The target is a CarboxypepD_reg-like domain-containing protein from Flavobacterium.

Target sequence: MKKILIVLFLSLSLFSFSQKLKFKKGIVTVDGVEFVKYNEEGFFTSYSTLNDVEFITVLSTSYEERNQAYYSTPNPSKFGIKPTITKSVYTVKFPKLDKELTTNMFRKDLITAVYKNKILNEDGSINEENVDTFISKYNNENLKLKIN

Starting nanobody, numbered sequentially along the chain: QVQLVESGGGSVQAGGSLRLSCAASGSPLFLYSVGWFRQAPGKEREGVAALITGYGITYYADSVKGRFTVSLDNAKNTVYLQMNSLKPEDTALYYCAAWDNGGDDEIEEEDVDYWGQGTQVTVSA

The predicted pose of the binder on its target:
Amino acid sequence: MKKILIVLFLSLSLFSFSQKLKFKKGIVTVDGVEFVKYNEEGFFTSYSTLNDVEFITVLSTSYEERNQAYYSTPNPSKFGIKPTITKSVYTVKFPKLDKELTTNMFRKDLITAVYKNKILNEDGSINEENVDTFISKYNNENLKLKIN
Amino acid sequence: QVQLVESGGGSVQAGGSLRLSCAASGSPLFLYSVGWFRQAPGKEREGVAALITGYGITYYADSVKGRFTVSLDNAKNTVYLQMNSLKPEDTALYYCAAWDNGGDDEIEEEDVDYWGQGTQVTVSA
């Protein structure tokens, strides 16, 4: 097994050692056990229970942010440095509950948080109290302002 | 699903420049971390440059810092590697890759979600 460092050279370690998520062929597994289904089409992703009940939708958007490196580097275009950086923002909805949050948690980060916070009960139904707690914990109002 | 297609490889003399392109279809690349890996004959594949798009962070191998630049053009759904001041030791097969930035500080090669086919870069002395 080859190790390829995502940050290319032992960048600062994150605490990501409890679950291994894999996204393959429309199914997300957690430590090899099927958890939820997903469907990705352009900027839109849906997540469903294994019984095909949709419980999360994600709309992906972007915004531009000033690239400080551009303004602090002499002759930045010579180095391919652009004046803006594109950043992603996700509007996560629980359509059956008419509730939402805005976050920058990417696919694996989002679904890891869903798993850890027990959004789905053991029988596959949605846990509404845990959804409320999840939204309170992860909603980012500053990100919401970037896309309005 | 995302498909990745590299182009722009070729032969160049030391000190020259090349720009590699990786065009994506299926989903917008800005939803993923994207980057470039390379493999010289008889060596293990190594990371060259990465763009962690959700965080706006770039990373470079020490051997290419100051010479290579990774960037993303959202309108063309294309990631680039600008390679300047090329050296013979930069000779390799260059691969485009896309992966989910799921919070891991280390990525196994098996955890890359999408690979391109590779494009050859040859730098002569």

All structures and binding outcomes here are computed predictions that have not been tested by experiment.

The first trial was p.Asn101Pro, in the binder's CDR3, where asparagine only grazed the target's Phe106 and Asp109. The change yielded a binder predicted to grip more firmly than the starting design, and it became the current lead. Proline packed against target Phe106, and binder Ser27 gained a hydrogen bond to the backbone of target Gly42, though some contacts elsewhere were lost. The ring probably suited its aromatic neighbor while stiffening the loop.

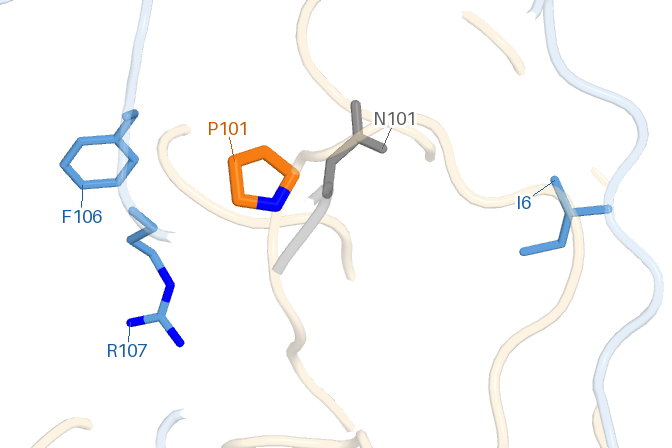
p.Asn101Pro near target Ile6, Phe106 and Arg107, with the old side chain in gray, the new one in orange and target residues in blue. The close-ups each come from a single predicted structure, whose polar contacts are dashed; the text counts only contacts that most of the models share.

Next came p.Glu108Leu, also in CDR3, replacing a glutamate that lay against target Lys3 and formed a salt bridge with it. Versus the current lead, it was predicted to bind worse. Leucine packed on target Lys2 and Ile4, but the pose shifted and CDR1 lost its hydrogen bonds to target Gly42. The new hydrophobic contacts apparently did not repay that rearrangement.

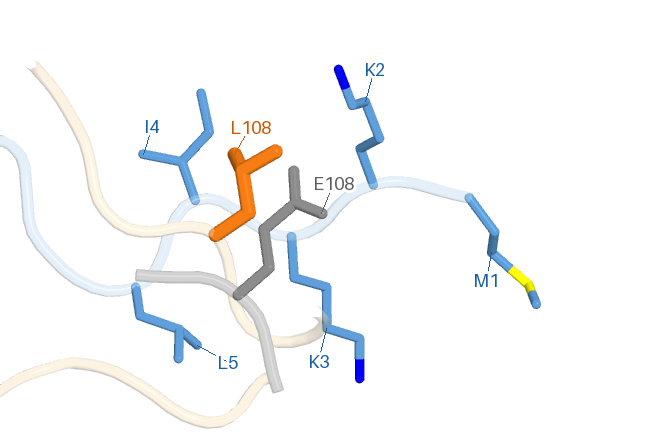
p.Glu108Leu beside target residues Met1 through Leu5.

With p.Pro101Val, the proline resting on target Phe106 gave way to a small branched side chain. The variant was expected to underperform the current lead. Valine only brushed the target's Phe106, Lys108 and Asp109, and the binder moved, again losing its bonds to target Gly42. Hydrophobicity alone seemed a poor substitute for proline's shape.

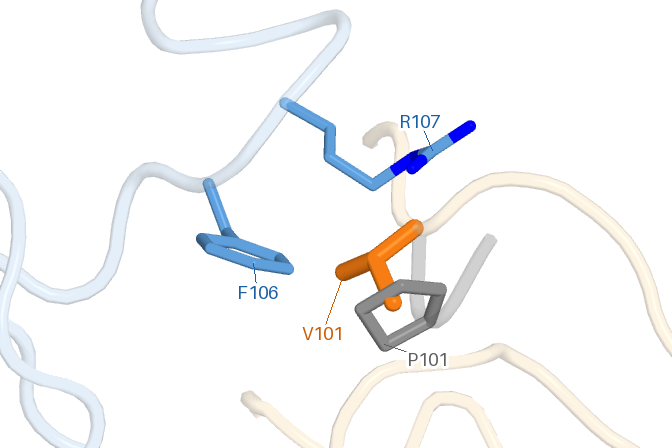
p.Pro101Val near target Phe106 and Arg107.

The change p.Asp113Arg reversed the charge of a CDR3 residue that formed a salt bridge with target Arg107. The resulting binder was predicted to grip far less firmly than the current lead. No reliable pose emerged, so there were no new contacts to inspect, but placing one arginine opposite another plausibly turned attraction into repulsion.

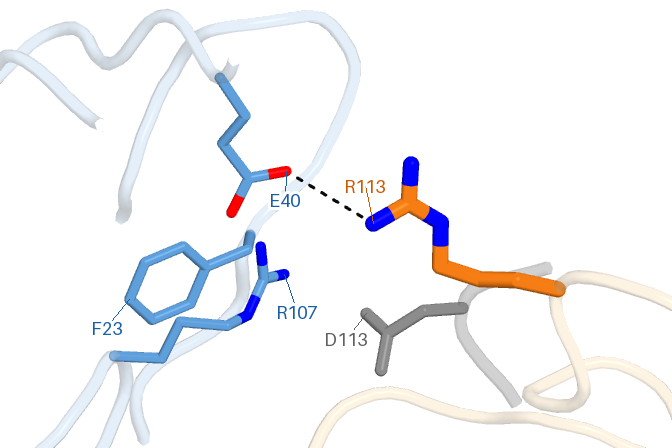
p.Asp113Arg with target Phe23, Glu40 and Arg107.

In p.Pro101Met, a long, flexible side chain replaced the proline packed on target Phe106. Against the current lead, modeled binding was far worse, and the binder could not be placed with confidence. Proline had now outdone asparagine, valine and methionine, suggesting that this position rewarded a compact ring and a constrained backbone.

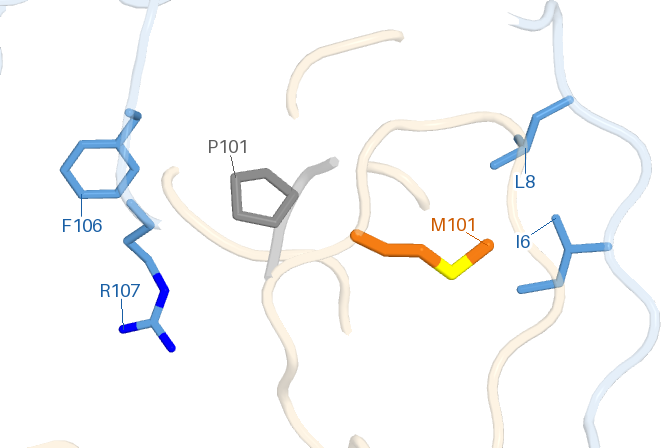
p.Pro101Met, overlaid on the earlier design's pose, with target Ile6, Leu8, Phe106 and Arg107.

The next trial, p.Asp100Glu, lengthened a CDR3 side chain by one carbon. The aspartate had packed against the target's Arg107 and Lys108, making a salt bridge to the former and a hydrogen bond to the latter's backbone. With glutamate included, the binder was expected to fall far short of the current lead, and its pose was uncertain. Since the charge was unchanged, the likely problem was reach: a longer side chain might not satisfy both partners at once.

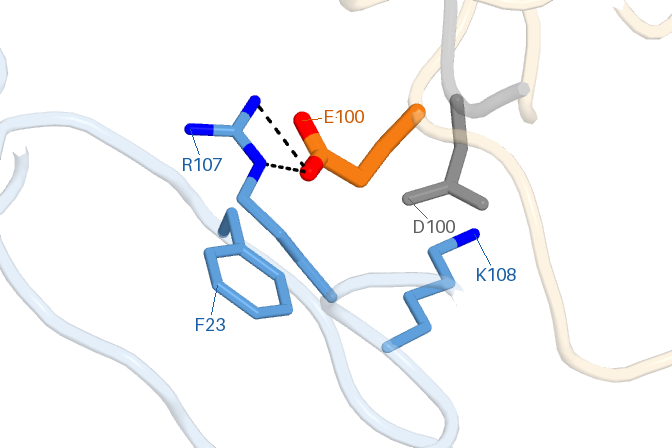
p.Asp100Glu with target Phe23, Arg107 and Lys108.

In CDR2, p.Gly54Arg added a long, positive side chain where glycine had made a backbone hydrogen bond to target Lys87. This yielded a binder predicted to grip far more firmly, and it became the current lead, retaining Pro101. Arginine formed a salt bridge with target Asp109. The pose also shifted, bringing binder framework residue Phe37 against target Leu5 and Ile6, and letting binder Gly47 pair its backbone with that of target Leu5. The gain may have owed as much to this new seating as to the charge pair.

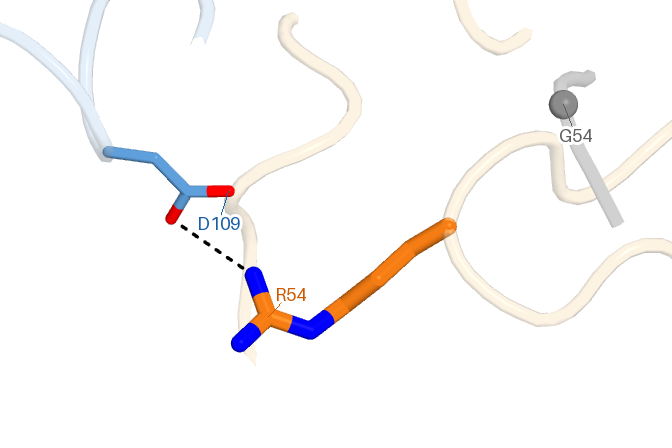
p.Gly54Arg and target Asp109, with the glycine-bearing binder overlaid on the variant's pose.

The CDR1 change p.Ser27Asn enlarged a residue that hydrogen-bonded to the backbone of target Gly42. Versus the current lead, it was predicted to bind worse. Asparagine kept that bond, but the pose moved and neighboring binder Gly26 lost its own bond to target Gly42. Binder Phe30 also left target Thr86, and binder Phe37 left target Leu5. The larger side chain may have preserved its bond at its neighbors' expense.

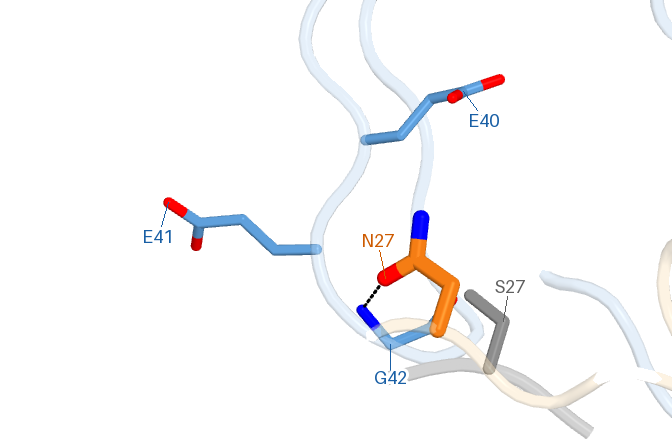
p.Ser27Asn beside target Glu40, Glu41 and Gly42.

Back in CDR3, p.Asp105Thr replaced an aspartate that packed on target Leu10 and made a backbone-to-backbone hydrogen bond with target Leu8. The variant was expected to track the current lead closely and was not kept. Threonine only skimmed target Ile6, Val7 and Leu8, and nearby packing thinned too. The contacts did not explain the tie, though those lost may simply have contributed little.

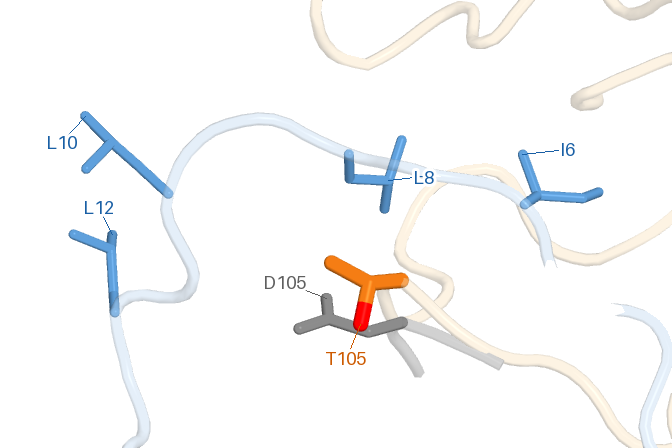
p.Asp105Thr with target Ile6, Leu8, Leu10 and Leu12.

At the end of CDR3, p.Tyr114Lys swapped out a tyrosine hydrogen-bonded to target Glu40. The resulting binder was predicted to hold the target far less firmly than the current lead. Lysine found no stable contact, and farther away binder Tyr59 lost target Leu8 while binder Tyr60 lost target Phe79. A positive charge might seem a natural partner for glutamate, but target Arg107 was also nearby, and the tyrosine ring may have helped position the loop.

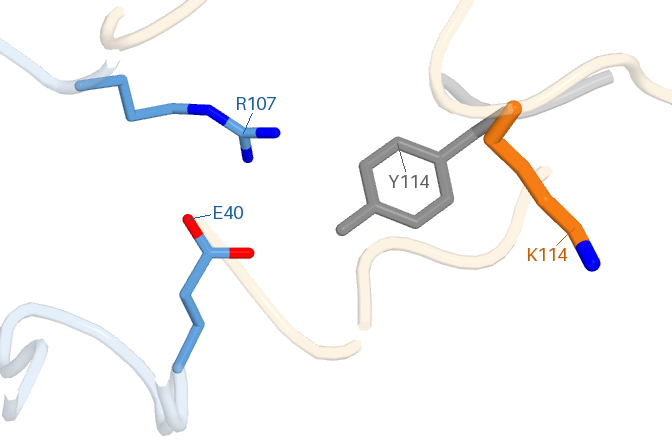
p.Tyr114Lys with target Glu40 and Arg107.

Then p.Asp100Asn removed the charge, while keeping the size, of the aspartate that engaged target Arg107 and the backbone of target Lys108. Predicted binding was far worse than for the current lead, with no dependable pose. Together with the glutamate result, this suggested that the site needed both a negative charge and a short side chain.

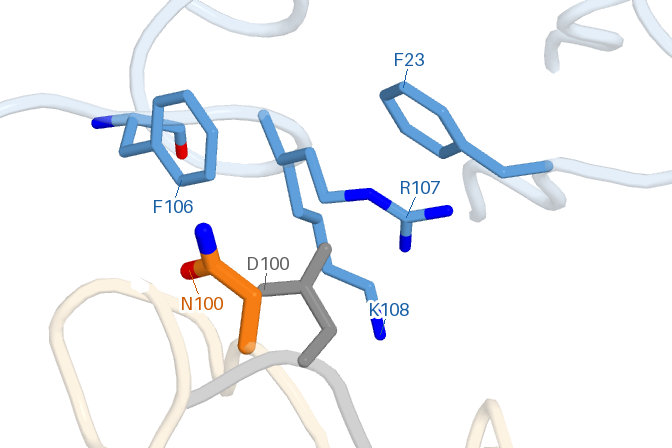
p.Asp100Asn with target Phe23, Phe106, Arg107 and Lys108.

In CDR2, p.Thr58Tyr put an aromatic ring where threonine had made only glancing contact with target Phe79. With it, the binder was expected to stay about level with the current lead, which remained in place. Tyrosine packed on target Gly80 and Ile81 and hydrogen-bonded to the backbone of that glycine. However, binder Phe37 and Gly47 lost target Leu5, and binder Tyr59 lost target Leu8, so gains and losses may have canceled.

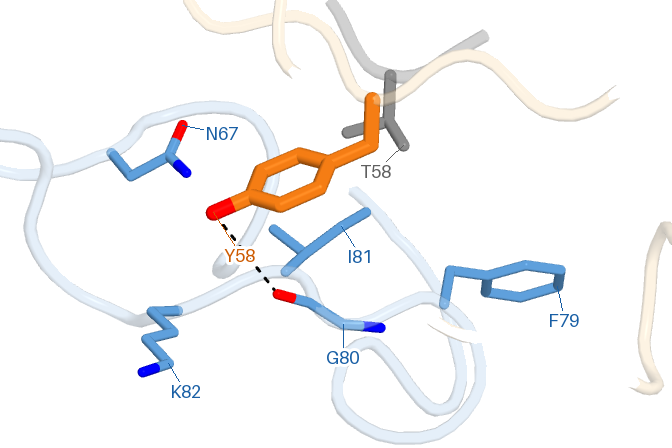
p.Thr58Tyr with target Asn67 and Phe79 through Lys82.

The change p.Tyr32His shrank a CDR1 ring that lay against target Arg107. It gave a binder predicted to grip far less firmly than the current lead. Histidine made no lasting contact, and the pose shifted. Although binder Pro101 now reached target Arg107, binder Leu31 left target Phe106 and binder Phe37 left target Leu5 and Ile6. Tyrosine's larger, electron-rich ring was probably the better surface for a positively charged arginine.

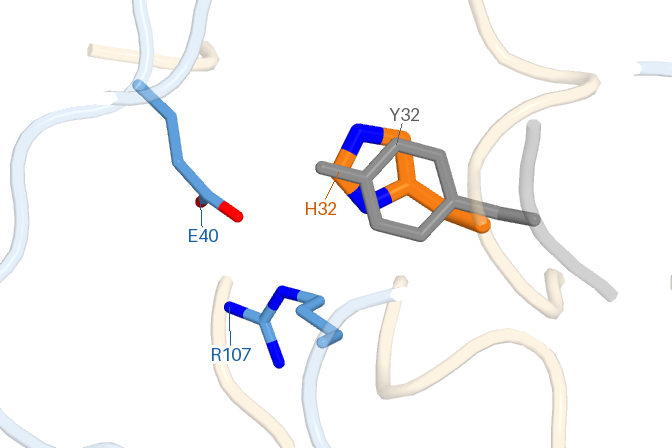
p.Tyr32His with target Glu40 and Arg107.

With p.Thr58Pro, proline replaced the CDR2 threonine that grazed target Phe79. Versus the current lead, it was predicted to bind better, and it took over, carrying Arg54 and Pro101 along. Proline packed on target Gly80 and Ile81. Binder Phe37 gained target Ile4, binder Tyr55 met target Phe9, and the backbone of binder Gly56 bonded to target Asn67. Meanwhile, binder Phe37 and Gly47 let go of target Leu5, and binder Arg54 lost its salt bridge. Tyrosine had reached the same patch without a net benefit, so proline's advantage may have come from shaping the loop.

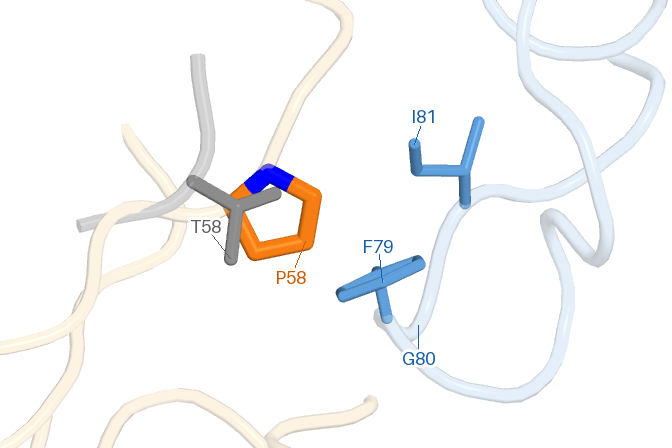
p.Thr58Pro with target Phe79, Gly80 and Ile81.

In CDR3, p.Glu108Ser shortened a glutamate that by now only brushed target Met1 and Lys3. The variant was expected to match the current lead closely and was not adopted. Serine had no steady partner, and a few contacts elsewhere disappeared, including the salt bridge from binder Glu110 to target Lys22. The charge at position 108 seemed dispensable in this pose, while the earlier leucine may have suffered from drawing the loop into different packing.

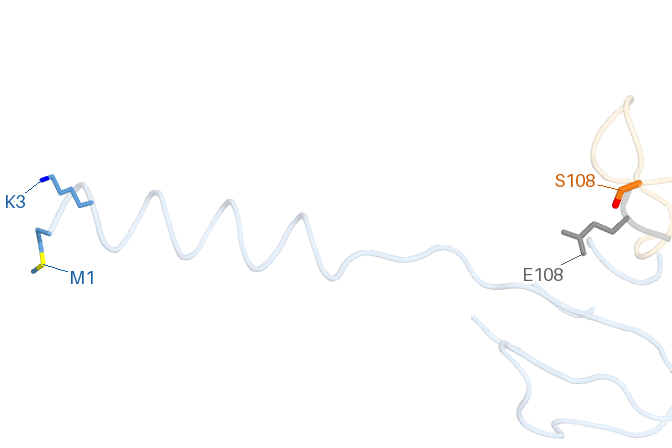
p.Glu108Ser with target Met1 and Lys3.

The best design overall combined p.Gly54Arg, p.Thr58Pro and p.Asn101Pro. It had a confidently modeled interface and was predicted to bind far better than the starting nanobody.

Final sequence: QVQLVESGGGSVQAGGSLRLSCAASGSPLFLYSVGWFRQAPGKEREGVAALITRYGIPYYADSVKGRFTVSLDNAKNTVYLQMNSLKPEDTALYYCAAWDPGGDDEIEEEDVDYWGQGTQVTVSA

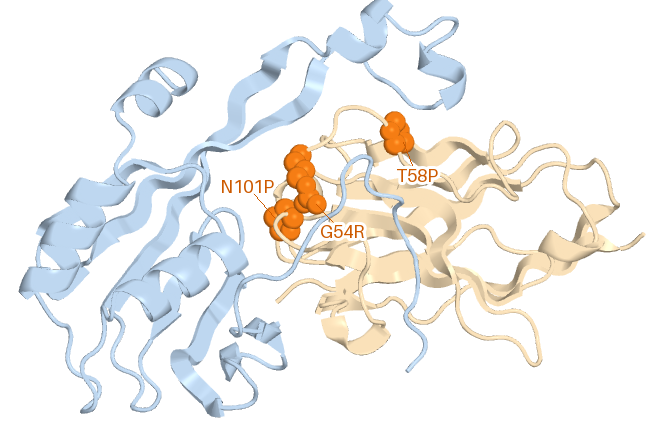
The whole final complex, with the target in pale blue, the binder in pale orange and the side chains that differ from the start as orange spheres.

Above all, the predictions favored a close fit around the target's Phe106, Arg107 and Lys108. On the binder, that meant a short acidic side chain at 100, a negative charge at 113, tyrosine at 32 and proline at 101. They also favored binder Tyr114 for hydrogen bonding to target Glu40, and a small serine at 27 beside target Gly42. In CDR2, they preferred proline at 58 against target Gly80 and Ile81, and arginine over glycine at 54, although its salt bridge did not persist. Binder Phe37, Tyr55, Tyr59 and Ile107 covered the target's hydrophobic N-terminal stretch, but these positions were never varied.

The predictions argued against lengthening or neutralizing binder Asp100, placing positive charges at 113 or 114, shrinking Tyr32 to histidine, or trading Pro101 for an open-chain hydrophobic residue. Threonine at 105 and serine at 108 were tolerated, whereas leucine at 108 was disfavored. Added contacts were no guarantee of better predicted binding when the rest of the interface had to give way to make them.